The starting design was a 70-residue minibinder that laid two helices across strands and loops of its target, the ATP synthase epsilon chain.

Target sequence: MADTLKLEIVTPESKIYSEDVEMVTLPGSEGEAGIYPNHVPLMTQVQAGEIVVSRDGNEEIVAIGEGFAEVTGEHVAILTDNAANSGDIDEAAAEQAKAKAEQRLQEGGDISEDEARALNQAVLYSQAQIKAKRRKRG

Starting binder sequence: LEALRELAQAFLAGLDRVEGNPEVEAARAAVFREWLRLLIEYFRASPGERPAIDRRVERLAERHEEVLRQ

The predicted pose of the binder on its target:
């Protein structure tokens, strides 16, 4: 039986992914969560990381920032600040963004708890972009 | 939690009303970022703290409607 679910990944600016997929793996706050069709309803926070999508026997990777997932039996909506398909990732830019965020964390000073959290999420998102680009072949 | 879910649905519906005005789109993006922060706070909050977050969500929903009206 060819069961699929509709995966949508949405940022404030656009819907960057919208396809019927066989399975999606989310970077949940407690670890990776695999979502198949007919999964029980779930609403959960996601961390910056990689969304791994199985579609048509292939694996696709989308880097996402911190966000929220609403899961039903037929639909997964990922709502996040940032998302990039691996094919659109500029690895050098992602490495530069990671280094910049890490530098600001090291400089410390008067960084609020909220700003520190945002910088850590930026590091995780940049790492996911780098990993997604490198994992494309394997 | 229901109010946060309703706001998310309203935001997703608003994406179909693509505006050419960058200021409106920036304001909508700011609402989305605040909604996401409130959601994270909600999941970390104790039951006693959640009514205050619900009130913040209500005010954010009003702001989102203002952004949509221009």
């Amino acid at each position: 039986m060819a069961d699929t679910l509709k995966l949508e990944i949405v940022t404030p600016e656009s819907k960057i992914y919208s396809e019927d997929v066989e399975m999606v793996t989310l970077p949940g706050s407690e670890g990776e969560a695999g979502i198949y069709p007919n999964h029980v309803p779930l609403m959960t926070q996601v961390q910056a990381g990689e969304i791994v999508v199985s579609r048509d026997g292939n694996e696709e990777i989308v880097a996402i920032g911190e966000g929220f997932a609403e899961v039903t039996g037929e639909h997964v909506a990922i709502l996040t600040d940032n998302a990039a398909n691996s094919g659109d990732i500029d690895e050098a830019a992602a490495e530069q963004a990671k280094a910049k965020a890490e530098q600001r964390l090291q400089e410390g000073g008067d960084i609020s708890e909220d700003e520190a959290r945002a910088l850590n999420q930026a590091v995780l998102y940049s790492q996911a972009q780098i990993k997604a680009k490198r994992r494309k072949r394997g | 939690l229901e109010a946060l879910r309703e706001l998310a649905q309203a935001f997703l519906a608003g994406l179909d009303r693509v505006e050419g005005n960058p200021e409106v789109e920036a304001a909508r993006a700011a609402v989305f970022r605040e909604w996401l922060r409130l959601l994270i706070e909600y999941f970390r909050a104790s039951p006693g703290e959640r009514p205050a977050i619900d009130r913040r969500v209500e005010r954010l929903a009003e702001r989102h409607e203002e952004v949509l009206r221009q």

On the first helix, Phe11 lay against target Pro12, Leu12 and Leu15 covered target Val10, and Arg5 formed a salt bridge with target Glu70. On the second, Ala29 and Phe32 met target Pro12, Phe32 and Trp35 touched target Leu79, and Trp35, Leu39 and Phe43 gathered around target Phe68.

Nothing was assayed: all structures and effects on binding were model predictions. Each variant was made from and compared with the best design so far, called the reference.

## Variant 1

Swapping binder leucine 15 to arginine was predicted to be neutral. The leucine's contact with target Val10 gave way to a salt bridge with target Glu8, but the new positive charge also sat near target Lys15. The attraction may have been offset by repulsion and lost packing.

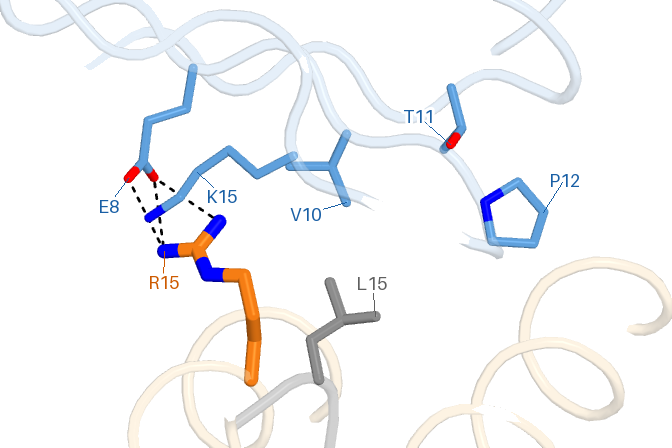
Leucine 15 (gray) to arginine (orange), with target Glu8, Val10 and Lys15 among the residues in blue. Each close-up shows one of several predicted models, with close polar atoms joined by dashes; the text goes by what most predictions agree on, which may be fewer bonds.

## Variant 2

Changing binder tryptophan 35 to phenylalanine left the modelled interaction about as strong as before. Tryptophan had touched target Phe68 and Leu79, whereas the smaller ring reached only Leu79. Nearby packing shifted, with binder Phe32 picking up target Val10, which may have compensated.

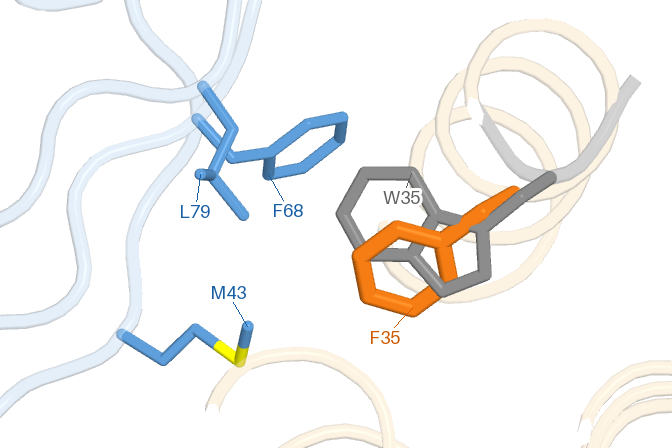
Tryptophan 35 to phenylalanine, with target Met43, Phe68 and Leu79.

## Variant 3

Binder leucine 39 to asparagine gave neither a predicted gain nor a loss. The polar amide rested on target Phe68 as the leucine had, suggesting that this contact did not require a large hydrophobic side chain.

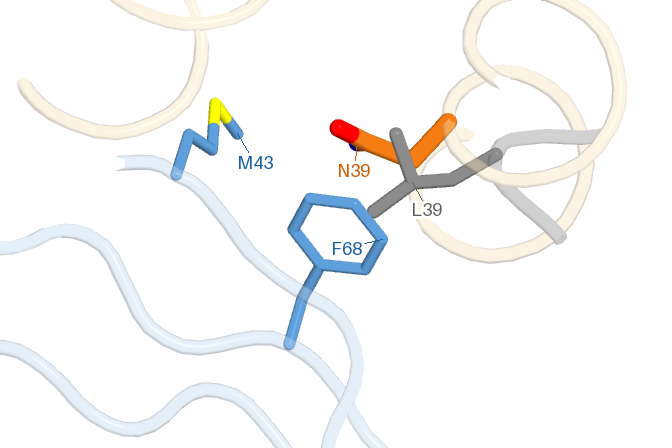
Leucine 39 to asparagine, beside target Met43 and Phe68.

## Variant 4

The swap of binder alanine 29 to glutamate was predicted to be deleterious. Alanine had sat against Pro12 in a target loop, and the variant could not be placed reliably. A longer, acidic side chain might be unwelcome beside target Glu13, although no dependable contacts were available to support this.

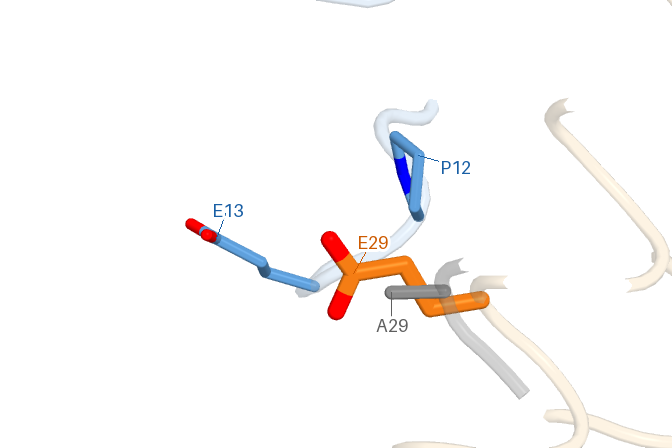
Alanine 29 to glutamate, with target Pro12 and Glu13.

## Variant 5

At the binder's amino terminus, leucine 1 to methionine made no appreciable difference to predicted binding. The leucine had no persistent partner on the target, which may explain the tolerance. The variant's binding geometry was uncertain.

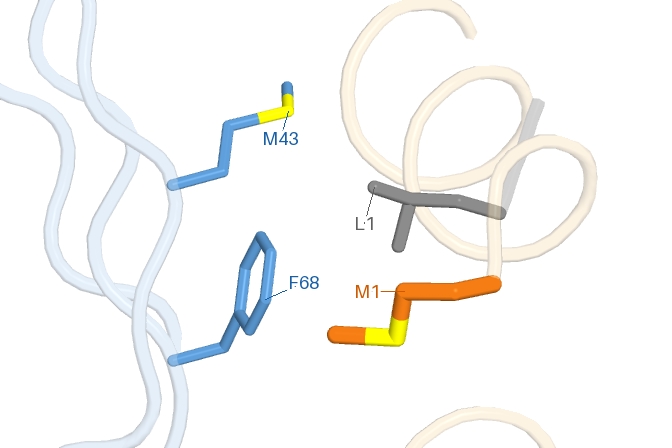
Leucine 1 to methionine, with target Met43 and Phe68.

## Variant 6

With binder alanine 29 changed to leucine, the design was expected to be a weaker binder. Leucine may have fitted poorly where the alanine's methyl group had met target Pro12, but the modelled complex was too uncertain to establish a clash. Since leucine is uncharged, charge alone could not account for both losses at this position.

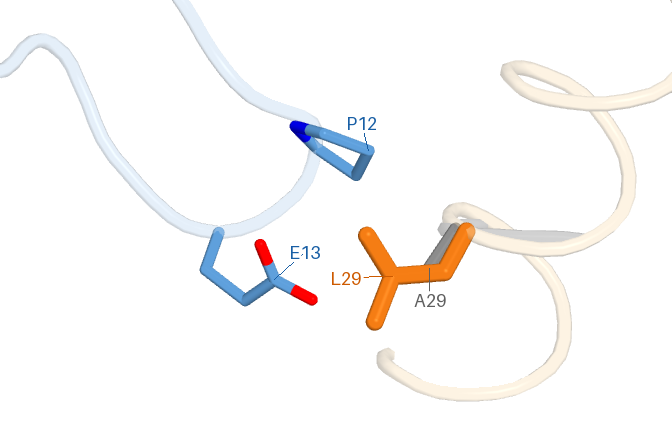
Alanine 29 to leucine, overlaid on the earlier design's pose, with target Pro12 and Glu13.

## Variant 7

Binder arginine 37 to histidine was neutral in the predictions. The arginine had formed a salt bridge with target Asp114, which a shorter, mostly uncharged histidine would be unlikely to preserve. The new contacts could not be assigned, but the result suggested that this bridge contributed little.

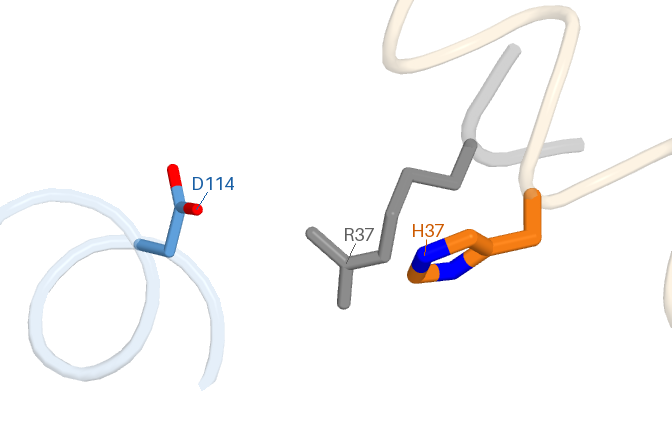
Arginine 37 to histidine, with target Asp114.

## Variant 8

Three binder swaps were combined: phenylalanine 11 to leucine, tryptophan 35 to phenylalanine and phenylalanine 43 to tyrosine. The modelled interaction was essentially unchanged in strength. In the reference, Phe11 had touched target Pro12, while Trp35 and Phe43 shared target Phe68. No reliable arrangement emerged for the variant, and individually neutral swaps could not be distinguished from opposing effects that cancelled.

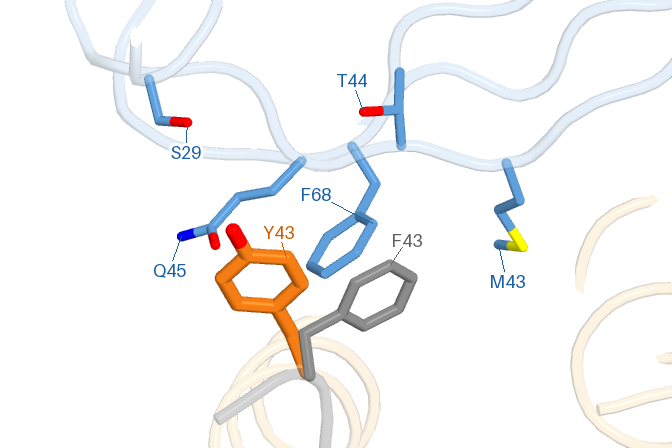
Phenylalanine 43 to tyrosine, with target Met43, Thr44, Gln45 and Phe68.

## Variant 9

Predicted binding held steady when binder phenylalanine 32 was changed to methionine. The ring had contacted target Pro12, Leu79 and Thr80; methionine kept the first two and added target Val10 and Thr11. A long, flexible hydrophobic chain could apparently stand in for the ring. The starting design remained the reference.

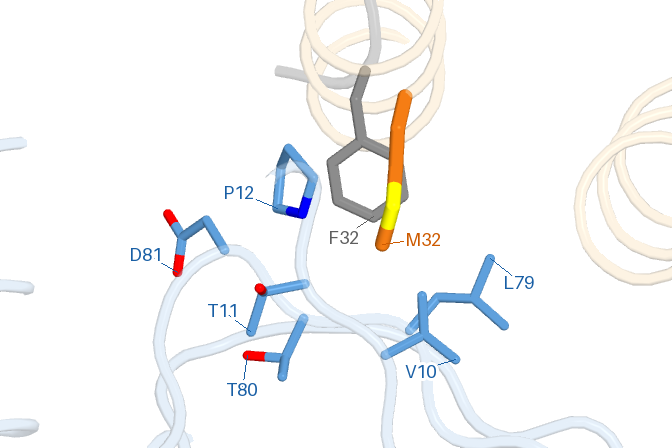
Phenylalanine 32 to methionine, among target Val10, Thr11, Pro12, Leu79 and Thr80.

## Variant 10

On its own, binder phenylalanine 11 to leucine produced a predicted gain and became the reference. Leucine gave up the ring's contact with target Pro12 without finding a stable replacement, while binder Phe32 gained target Val10. Removing bulk may have let neighbouring side chains settle better. This benefit had not been apparent alongside the other swaps of variant 8.

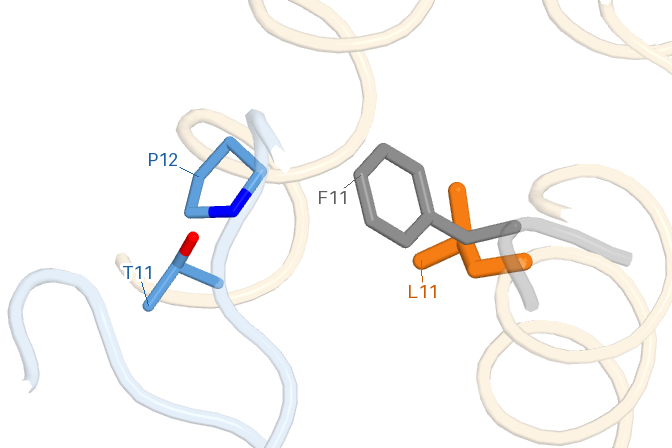
Phenylalanine 11 to leucine, with target Thr11 and Pro12.

## Variant 11

Shortening binder leucine 39 to alanine made the modelled interaction stronger, and the swap was carried forward with Leu11. Alanine still touched target Phe68, which binder Ile40 now reached as well, and binder Trp35 gained target Met43. A methyl group plausibly let the helix nestle against the target ring, which would also explain why asparagine, nearer to leucine in size, had offered no advantage.

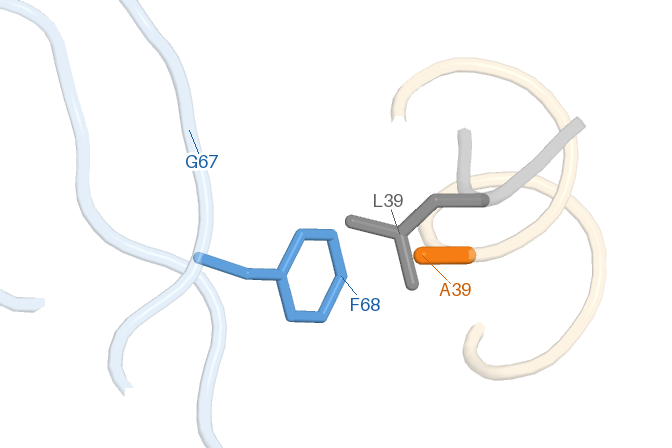
Leucine 39 to alanine, with target Gly67 and Phe68.

## Variant 12

Binder isoleucine 40 to arginine was predicted to be beneficial and joined the reference. Isoleucine had lain against target Glu66 and Phe68. Arginine instead formed salt bridges with Glu66 and Asp81 in the target's loops, and pairing with these acids apparently outweighed the like charge of nearby target Arg117. Target Phe68 also acquired a contact from binder Leu36.

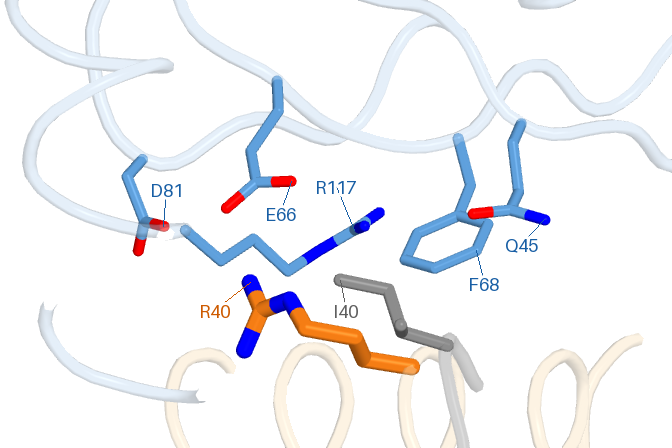
Isoleucine 40 to arginine, with target Glu66, Phe68, Asp81 and Arg117.

## Variant 13

This variant combined binder glutamine 9 to arginine, leucine 15 to arginine and arginine 28 to tyrosine. It was expected to be a stronger binder, and all three swaps were kept.

At binder position 9, a hydrogen bond to target Glu70 became a salt bridge. Arg15 retained the leucine's contact with target Val10, extended along target Glu13, Ser14 and Lys15, and hydrogen-bonded to the backbone of target Pro12 and Glu13. Tyr28 rested on target Pro12, a common pairing of aromatic ring and proline, where the arginine had made no lasting contact. Binder Arg40, however, lost its bridge to target Asp81. No single swap could be credited, and Arg15 had been neutral, with different contacts, when tried alone in the starting design.

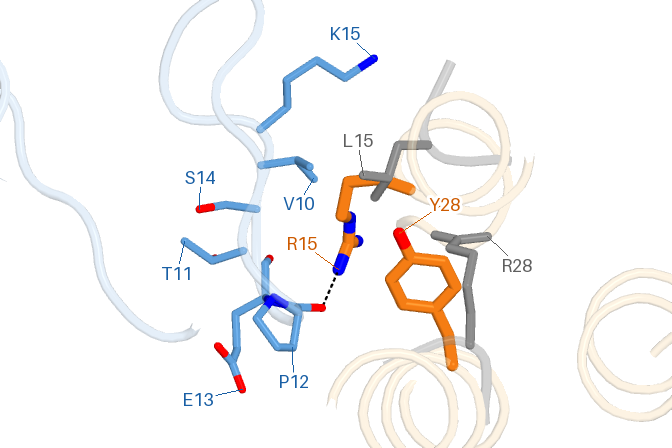
Leucine 15 to arginine and arginine 28 to tyrosine, with the target segment from Val10 to Lys15.

## Variant 14

Together, binder arginine 5 to tyrosine, leucine 12 to tyrosine and arginine 40 to glutamine caused a large predicted loss and were not retained. Tyr5 still touched target Met43 but lacked the arginine's salt bridge to target Glu70 and hydrogen bond to the target Val71 backbone. Tyr12 kept target Val10 but traded target Glu8 and Lys15 for His75, Ala77 and a hydrogen bond to Glu70. Gln40 hydrogen-bonded to target Glu66 and kept target Phe68, by then the only steady partner of Arg40.

Binder Leu1 and Leu4 also lost target Met43, and binder Ala8 lost target Leu79. This pattern suggested a disturbed first helix, although the swaps' effects could not be separated.

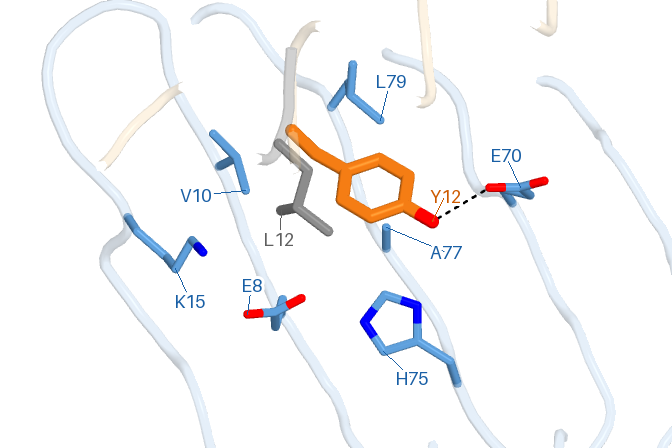
Leucine 12 to tyrosine, with target Glu8, Val10, Glu70, His75 and Ala77.

## Variant 15

The modelled interaction became weaker on changing binder phenylalanine 32 to valine, so the reference stood. The ring had spanned target Val10, Thr11, Pro12 and Leu79, whereas valine reached only Pro12. Binder Arg15 also lost target Val10 and its hydrogen bond to the target Pro12 backbone. Given the earlier tolerance of methionine, reach seemed to matter more here than aromaticity.

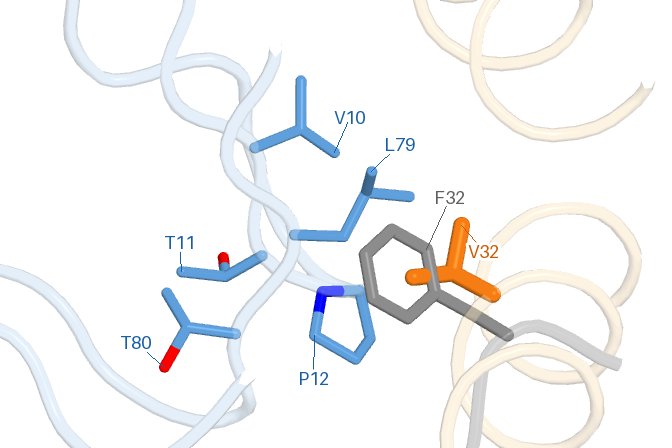
Phenylalanine 32 to valine, with target Val10, Thr11, Pro12 and Leu79.

## Variant 16

Binder alanine 29 to isoleucine was predicted to be neutral and was not adopted. Isoleucine kept target Pro12 and added target Glu13, but binder Tyr28 left that proline and binder Arg33 lost its salt bridge to target Asp81, perhaps an even exchange. Larger residues were therefore not always deleterious in the predictions. The contacts did not reveal whether side-chain shape or the changed reference explained the contrast with leucine.

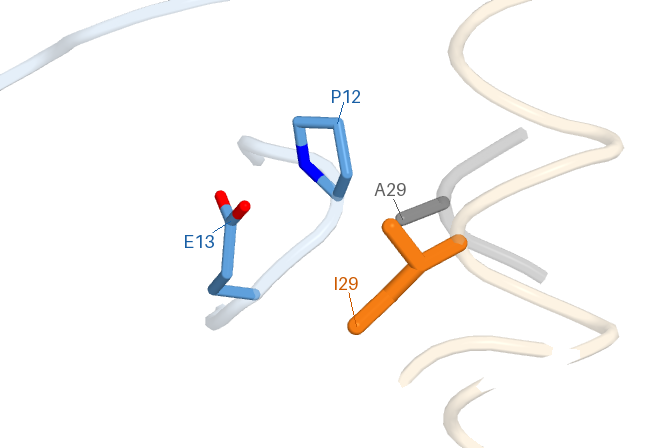
Alanine 29 to isoleucine, beside target Pro12 and Glu13.

## Variant 17

Binder alanine 29 to tryptophan, leucine 36 to glutamine and phenylalanine 43 to methionine yielded what was expected to be a much weaker binder. In the reference, Ala29 had met target Pro12, Leu36 had covered target Phe68, Thr80 and Asp81, and Phe43 had contacted target Met43, Thr44 and Phe68. The variant had no trustworthy placement. Crowding at binder position 29, added polarity at 36 and loss of the ring at 43 were all possible causes, none of them isolated.

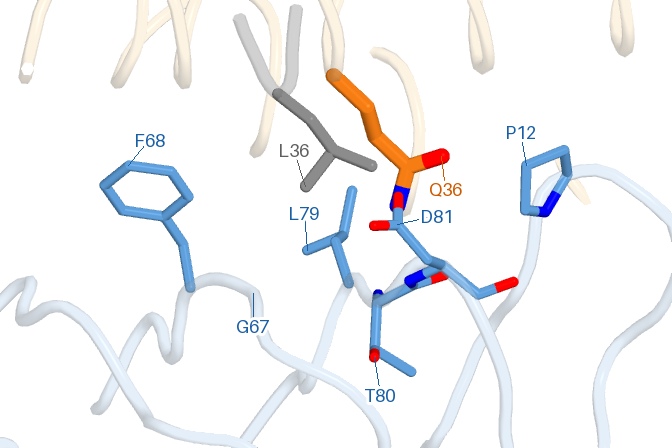
Leucine 36 to glutamine, with target Phe68, Leu79, Thr80 and Asp81.

## Overall ranking and target preferences

Variant 13 was the best design, with a large predicted gain over the start and a confidently modelled interface. It differed from the starting binder by Arg9, Leu11, Arg15, Tyr28, Ala39 and Arg40.

Final binder sequence: LEALRELARALLAGRDRVEGNPEVEAAYAAVFREWLRLAREYFRASPGERPAIDRRVERLAERHEEVLRQ

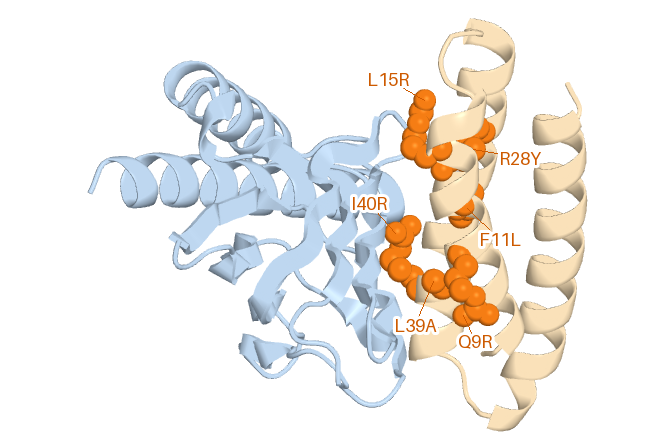
The final complex, with the target pale blue, the binder pale orange and side chains that differ from the start as orange spheres.

The predictions favored a hydrophobic face over target Val10, Pro12, Met43, Phe68 and Leu79, carried mainly by binder Leu12, Phe32, Trp35, Leu36 and Phe43. Position 32 called for a far-reaching nonpolar side chain, either phenylalanine or methionine, and position 35 accepted either aromatic residue tried. Less bulk was preferred at two binder sites: leucine over phenylalanine at 11, and alanine over leucine at 39.

Around this face, the favored design placed Arg5 and Arg9 against target Glu70, with Arg15 and Tyr28 at the target's Pro12 loop, although support for these came from combined swaps. Arginine was preferred to isoleucine at binder position 40, near target Glu66 and Asp81, even though its salt bridges did not persist. Alanine was the conservative choice at binder position 29, where isoleucine was also tolerated.

The predictions argued against glutamate or leucine at binder position 29 and a short side chain such as valine at 32. They weighed most heavily against two combinations: tyrosines at 5 and 12 with glutamine at 40, and tryptophan at 29 with glutamine at 36 and methionine at 43.